The target was a phage tail protein from Salmonella enterica: FEPRRPAWLTYPLAKYNVTVRMRTGVHQTLVAFLSRLGGVNSFLWTPPYTWTHIRVICRIWSIKVGSLWVTVTTTFEQVV

The starting binder was a nanobody (VHH), numbered sequentially along its chain: QVQLVESGGGLVQPGGSLRLSCAASGFTSSLIIMYWVRQAPGKGPEWLSHMLSNSDYKKYTDSVKGRFTISRDNAKNTLYLQMNSLKPDDTAVYYCVADPLFQGNREYWGQGTQVTVSS

All structures and binding effects described here were computed from models of the complex, and none was measured.

## Variant 1: S30G, L31P, I32V, S55T

With S30G, L31P and I32V in CDR1 and S55T in CDR2, the nanobody scored above the starting design. Binder Ser30 had hydrogen-bonded to the backbone of target Leu44 and Trp45, which glycine only brushed. In exchange, binder Ser29 gained hydrogen bonds to target Thr46, replacing one from binder Thr28. Position 31 moved its contact from target Phe33 to Phe43, Thr55 settled against Phe33, and position 32 stayed off the interface.

Flexible glycine beside rigid proline may have reshaped CDR1 to fit the target's strand, although no mutation could be credited alone. All four were carried forward.

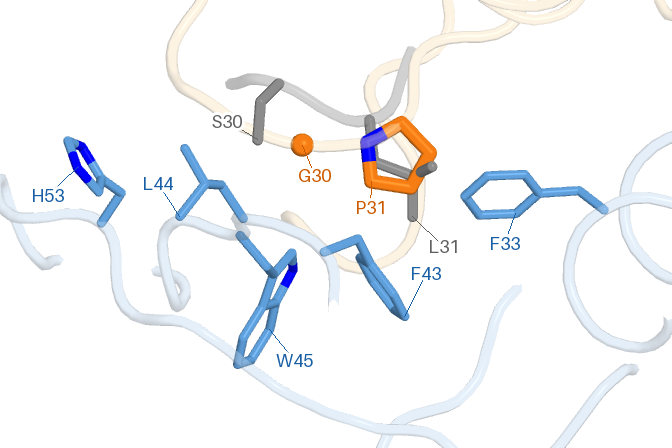
L31P and S30G near target Phe33, Phe43, Leu44, Trp45 and His53, with old side chains in gray, new ones in orange and target residues in blue. Only one of the repeated predictions is pictured each time, with dashes for its possible hydrogen bonds; only those that persist from model to model count as bonds in the text.

## Variant 2: S29N, D99N

Predicted affinity fell below that of the best design so far with S29N in CDR1 and D99N in CDR3. Asn29 kept serine's bonds to target Thr46 and His53 and added contact with Leu44. Asn99, like aspartate, only grazed the target near Arg21. Elsewhere, binder Leu101 lost target Met22, and binder Glu107 lost its salt bridge to target Arg23. These indirect losses may explain the decline better than anything at the mutated sites. Neither mutation was kept.

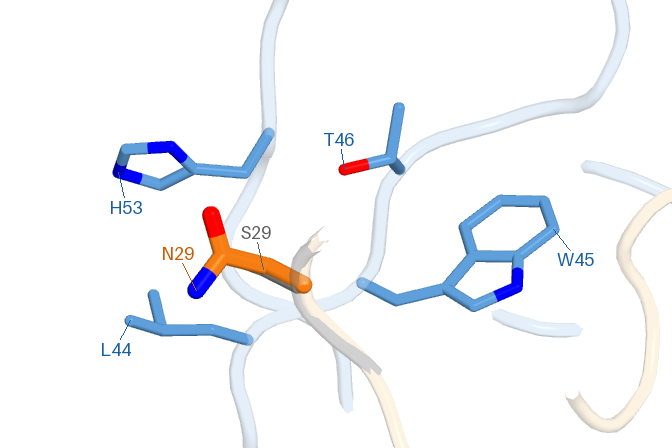
S29N beside target Leu44, Trp45, Thr46 and His53.

## Variant 3: G30Y, F102W

G30Y in CDR1 and F102W in CDR3 were predicted to destabilize the complex severely. Binder Phe102 had sat in a largely hydrophobic pocket formed by target Val18, Thr19, Val20, Leu30, Trp45, Thr74 and Phe76. Tryptophan retained only part of that lining and lost the backbone hydrogen bond to Trp45, suggesting that its larger ring fitted poorly. Tyr30 made only glancing contacts, while binder Ser29 lost its backbone bonds with target Thr46. Either mutation could have been costly, and both were dropped.

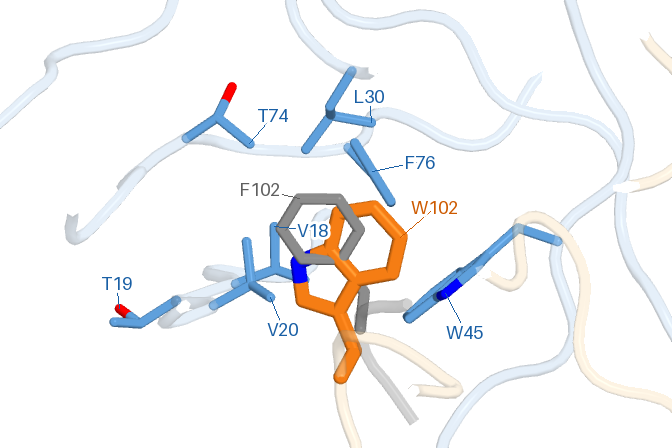
F102W among target Val18, Val20, Leu30, Trp45 and Phe76.

## Variant 4: S29Y, Y57N

The pair S29Y and Y57N scored about level with the best design so far. In CDR1, Tyr29 preserved the backbone bonds with target Thr46 and lay against Leu44, Trp45 and His53, though without serine's hydrogen bond to His53. In CDR2, Tyr57 had covered Ala32, Phe33 and Arg36 of the target helix and hydrogen-bonded to Arg36, whereas the smaller asparagine hardly reached the helix. A gain in one loop may have offset a loss in the other. The pair was not adopted.

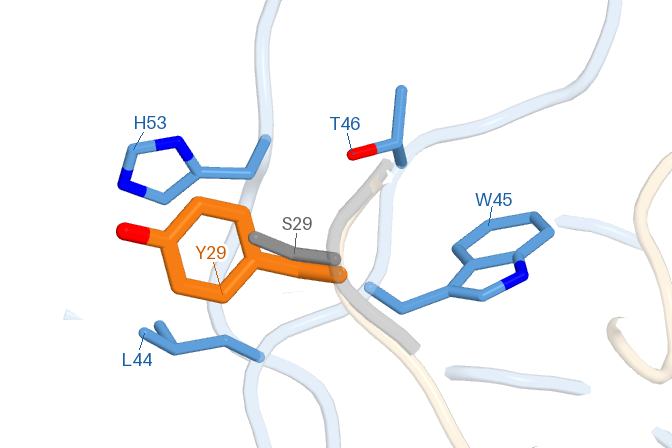
S29Y beside target Leu44, Trp45, Thr46 and His53.

## Variant 5: S29E, Q103R

The calculation favored S29E together with Q103R. At CDR3 position 103, glutamine had only skimmed the target, but arginine rested against Thr46 and hydrogen-bonded to the backbone of Thr46, Pro47 and Thr50. Its long side chain and multiple donor groups plausibly suited the exposed carbonyls of this proline-rich loop.

Binder Glu29 kept the backbone bonds with Thr46 and touched target Leu44 and His53, giving up the hydrogen bond to the latter. Binder Tyr57 lost target Arg36. Arginine offered the clearer explanation for the gain, but its effect was not isolated. Both mutations joined the best design so far.

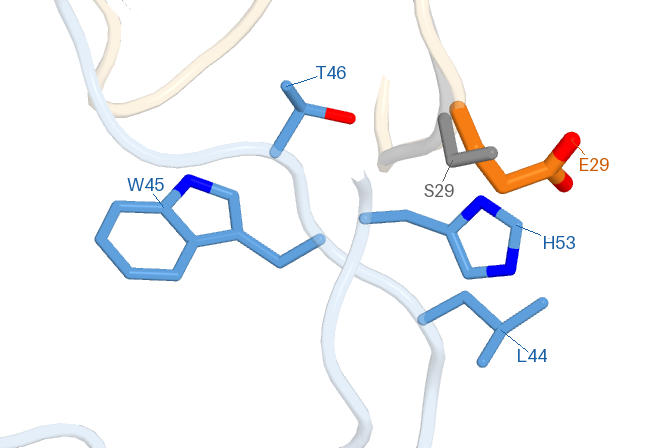
S29E beside target Leu44, Trp45, Thr46 and His53.

## Variant 6: P31K, R103T

Introducing P31K and R103T sent predicted affinity sharply down. The model could not place this nanobody reliably, so its new contacts were unknown. Lysine replaced the rigid CDR1 proline that had leaned on target Phe43, and threonine was probably too short to reproduce arginine's bonds to the target loop from Thr46 to Thr50. Both were discarded.

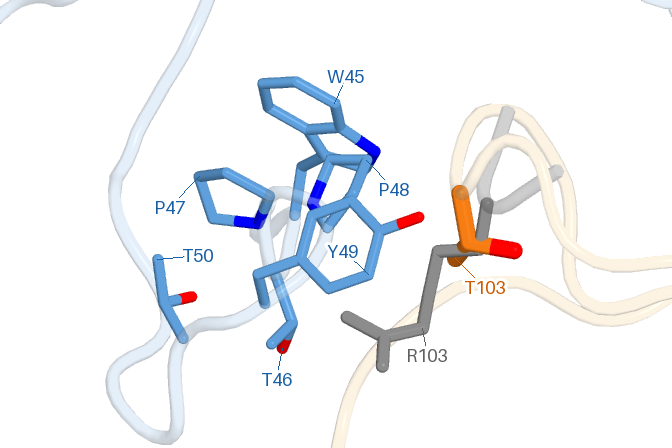
R103T by the target stretch from Trp45 to Thr50.

## Variant 7: L52I, Y57A, L101W, E107D

A variant combining L52I, Y57A, L101W and E107D scored far below the best design so far. No dependable binding arrangement emerged. In CDR2, Leu52 and Tyr57 had both touched target Phe33. In CDR3, Leu101 had fitted against target Met22 and Leu30, and Glu107 had paired with target Arg23. Altered branching, a missing ring, added bulk and a shorter acid could each have disturbed these contacts. None was retained.

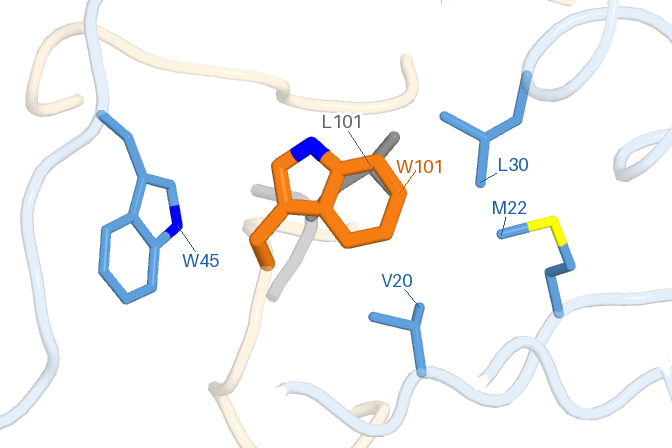
L101W near target Val20, Met22, Leu30 and Trp45.

## Variant 8: G30Y, R103T

G30Y paired with R103T was strongly disfavored by the calculation. Binder Thr103 merely grazed target Thr46 and Pro48 and made none of arginine's hydrogen bonds, consistent with a need for reach here. Binder Tyr30 did engage target Leu44, Thr46 and His53, but binder Glu29 lost Leu44, and binder Thr28 lost Thr46 and Trp51. Tyrosine therefore seemed to displace its neighbors more than add to the interface. Both mutations were set aside.

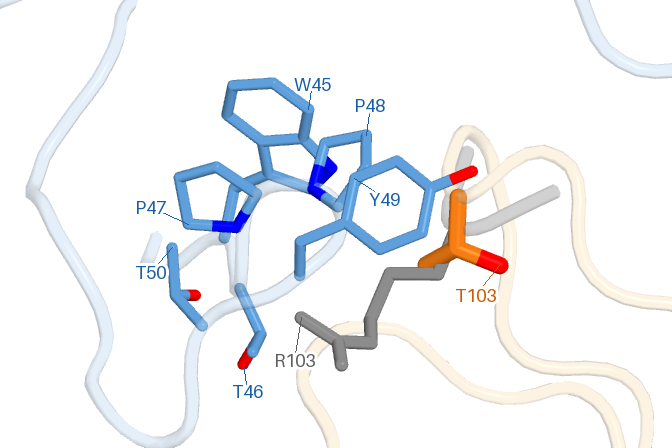
R103T alongside target Trp45, Thr46, Pro47, Pro48, Tyr49 and Thr50.

## Variant 9: N54Y, D99Q

Predicted affinity rose with N54Y in CDR2 and D99Q in CDR3. Binder Asn54 had made no lasting contact in the best design so far. Tyrosine reached target Phe33 and Phe43 and hydrogen-bonded to the backbone of Leu44, a natural use of an aromatic ring with a polar tip.

Binder Gln99 formed a hydrogen bond to the backbone of target Arg21, which the shorter aspartate and asparagine had only brushed. Binder Leu52 and Asn105 also gained contact with target Thr29 and Arg21, respectively. Both mutations may have contributed, and both were carried forward.

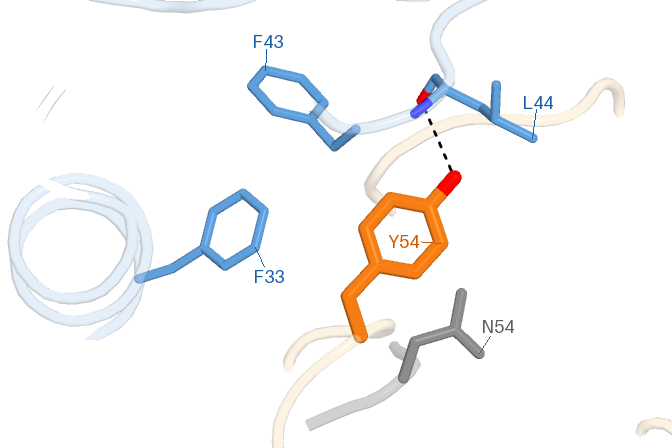
N54Y near target Phe33, Phe43 and Leu44.

## Variant 10: Y35T, Y54H, F102R, E107Q

Together, Y35T, Y54H, F102R and E107Q were predicted to destabilize the complex greatly. The nanobody's position became uncertain, leaving only the old contacts as a guide. Putting a charge at binder position 102, which had filled the hydrophobic pocket, was a likely liability. However, the variant also shrank the binder residues that had met target Val26, Phe33 and Phe43, and neutralized the partner of target Arg23. The whole set was rejected.

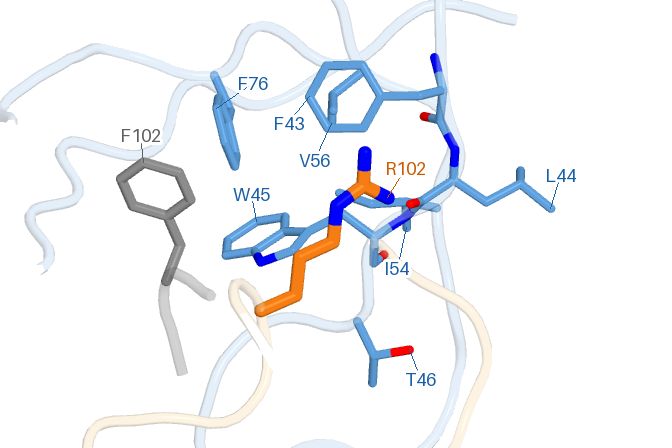
F102R laid onto the earlier design's pose, near target Phe43, Trp45, Ile54, Val56 and Phe76.

## Variant 11: G30E, I33F, Y54S, K59L

With G30E, I33F, Y54S and K59L, the design scored well below the best design so far. In CDR1, Phe33 extended isoleucine's contacts with target Met22 and Val26 to Thr29 and Leu30. Binder Glu30 hydrogen-bonded to target Thr46, but binder Glu29 lost its backbone-to-backbone bond there.

In CDR2, Ser54 gave up tyrosine's aromatic contacts and its bond to target Leu44, while Leu59 could not replace lysine's hydrogen bonds to target Gly25 and Gln28. The losses apparently outweighed the new contacts, and nothing was kept.

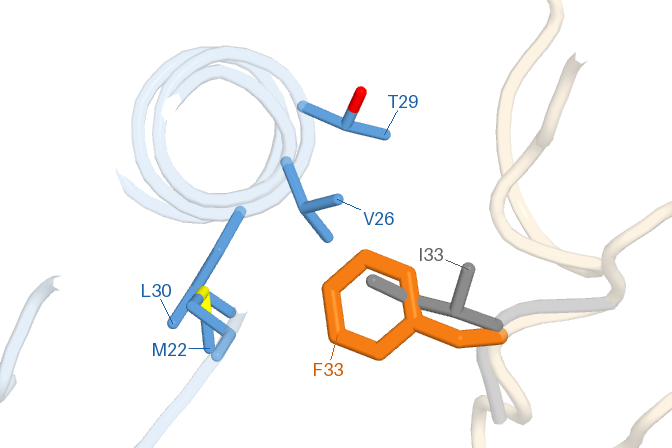
I33F facing target Met22, Val26, Thr29 and Leu30.

## Variant 12: F102A, R103E

Predicted affinity dropped steeply with the adjacent CDR3 mutations F102A and R103E. The calculation found no trustworthy docking position. Alanine would have left the target's pocket mostly empty, and glutamate could not donate the hydrogen bonds that arginine had made to the target backbone. Neither went forward.

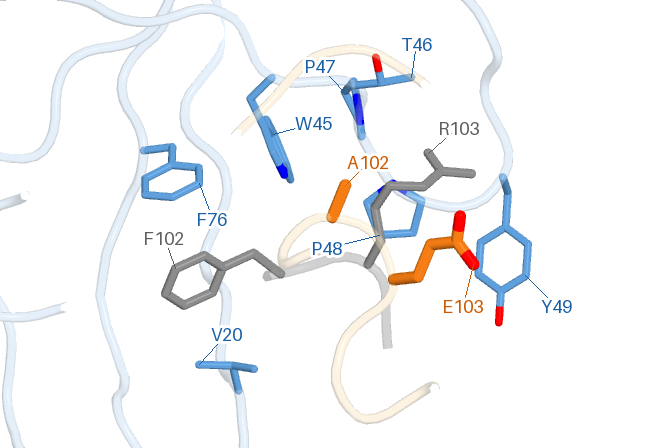
F102A and R103E laid onto the earlier design's pose, near target Val20, Trp45, Thr46, Pro47, Pro48 and Phe76.

## Variant 13: F102W, E107P

The calculation heavily disfavored F102W combined with E107P. This time binder Trp102 lay outside the pocket, against target Pro48, and proline at 107 abolished the salt bridge to target Arg23. Binder Tyr54 also lost target Phe33 and Phe43, pointing to a wider shift. As in variant 3, tryptophan did not reproduce phenylalanine's fit, although proline may also have distorted CDR3. Both were dropped.

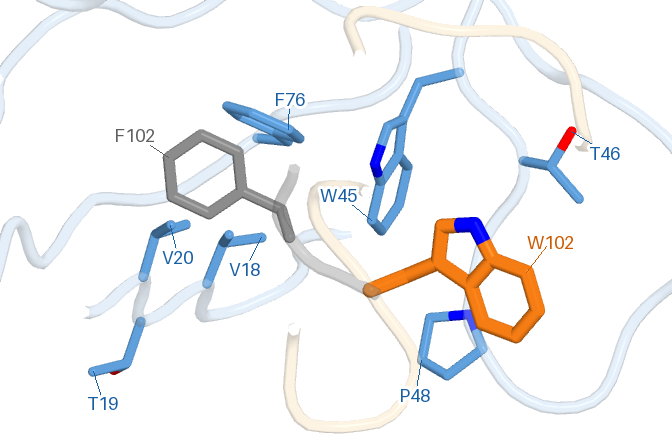
F102W with target Val18, Val20, Trp45, Pro48 and Phe76.

## Variant 14: L101Y, F102L

The CDR3 pair L101Y and F102L scored far below the best design so far. Its placement was too uncertain for contacts to be read. Tyrosine may have crowded the site by target Met22 and Leu30, while leucine may have underfilled the pocket. Keeping both positions broadly hydrophobic was not enough, so the original residues stayed.

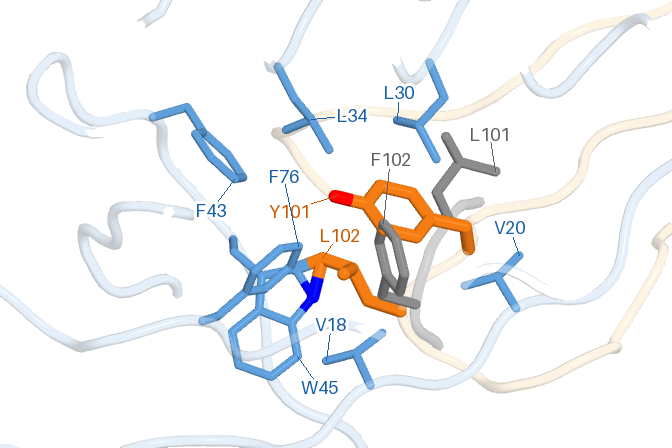
F102L and L101Y near target Val18, Val20, Leu30, Trp45 and Phe76.

## Variant 15: G30Y, Y57G

G30Y with Y57G was predicted to destabilize the complex. Binder Tyr30 took over the backbone-to-backbone bond with target Thr46 from binder Glu29, which also lost target Leu44. Glycine at CDR2 position 57 surrendered tyrosine's cover of target Thr29, Ala32 and Phe33. Since Y57N had been tolerated alongside S29Y, the CDR1 rearrangement may have mattered as much as the missing ring. Neither mutation was adopted.

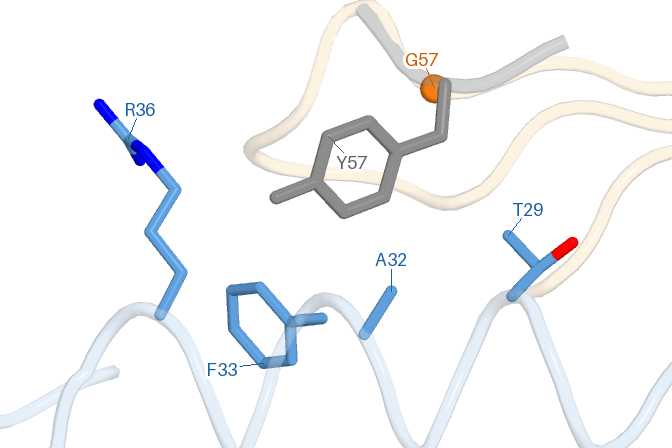
Y57G opposite target Thr29, Ala32, Phe33 and Arg36.

## Variant 16: Y35F, L101K

A large fall in predicted affinity followed Y35F and L101K. No reliable complex was obtained. Y35F removed only a hydroxyl from the CDR1 ring touching target Val26, whereas L101K brought a charge to the nonpolar patch at target Met22 and Leu30. Lysine was the likelier cause, though this was untested, and both were discarded.

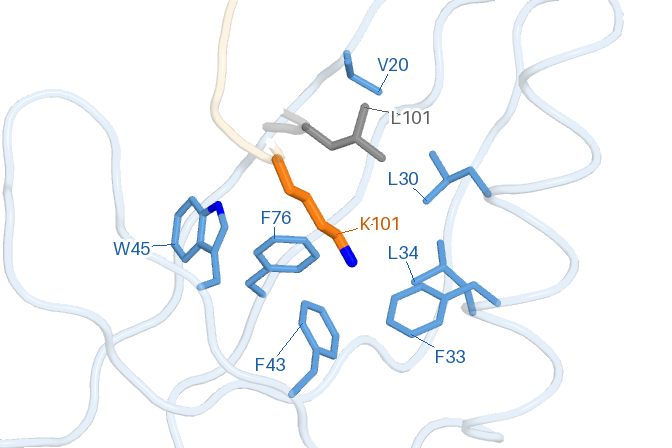
L101K laid onto the earlier design's pose, near target Val20, Leu30, Phe33, Trp45 and Phe76.

## Final design

Variant 9 was the best overall, carrying S29E, S30G, L31P, I32V, N54Y, S55T, D99Q and Q103R. It scored far above the starting nanobody, and its interface was predicted with confidence.

Final sequence: QVQLVESGGGLVQPGGSLRLSCAASGFTEGPVIMYWVRQAPGKGPEWLSHMLSYTDYKKYTDSVKGRFTISRDNAKNTLYLQMNSLKPDDTAVYYCVAQPLFRGNREYWGQGTQVTVSS

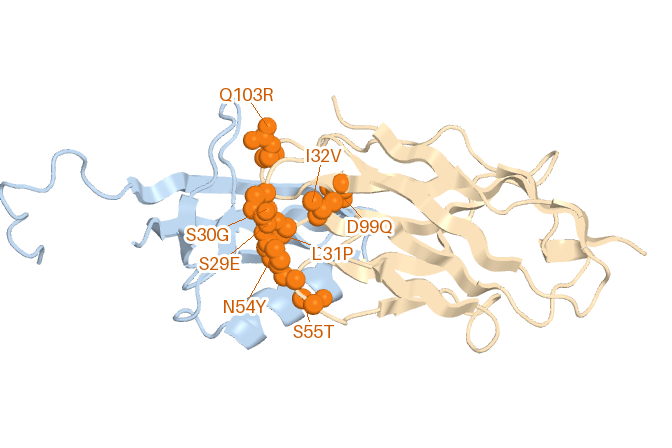
The whole final complex, with the target in pale blue, the binder in pale orange and side chains that differ from the start as orange spheres.

## What the predictions favor

Because mutations were always tested in groups, the preferences at single positions are inferences. The most consistent was for hydrophobic residues of the right shape in CDR3: binder Phe102 in the pocket around target Val20, Trp45 and Phe76, and binder Leu101 against target Met22 and Leu30. Every variant that changed either scored far lower.

Around that core, the predictions favor side chains long enough to reach polar groups on the target: binder Arg103 to the backbone of Thr46, Pro47 and Thr50, Gln99 to the backbone of Arg21, Lys59 to Gly25 and Gln28, and Glu107 to Arg23. They also favor binder Tyr54 spanning target Phe33 and Phe43, with binder Ile33, Tyr35, His50, Leu52 and Tyr57 covering the helix from Val26 to Phe33. In CDR1, Gly30 and Pro31 appear to position residue 29 for backbone bonding with target Thr46, an interaction that several different side chains at 29 preserved.

The changes to avoid, by these predictions, are resizing or charging binder positions 101 and 102, replacing Gly30 with a large residue, shortening Arg103 or Tyr54, and breaking the salt bridge to target Arg23.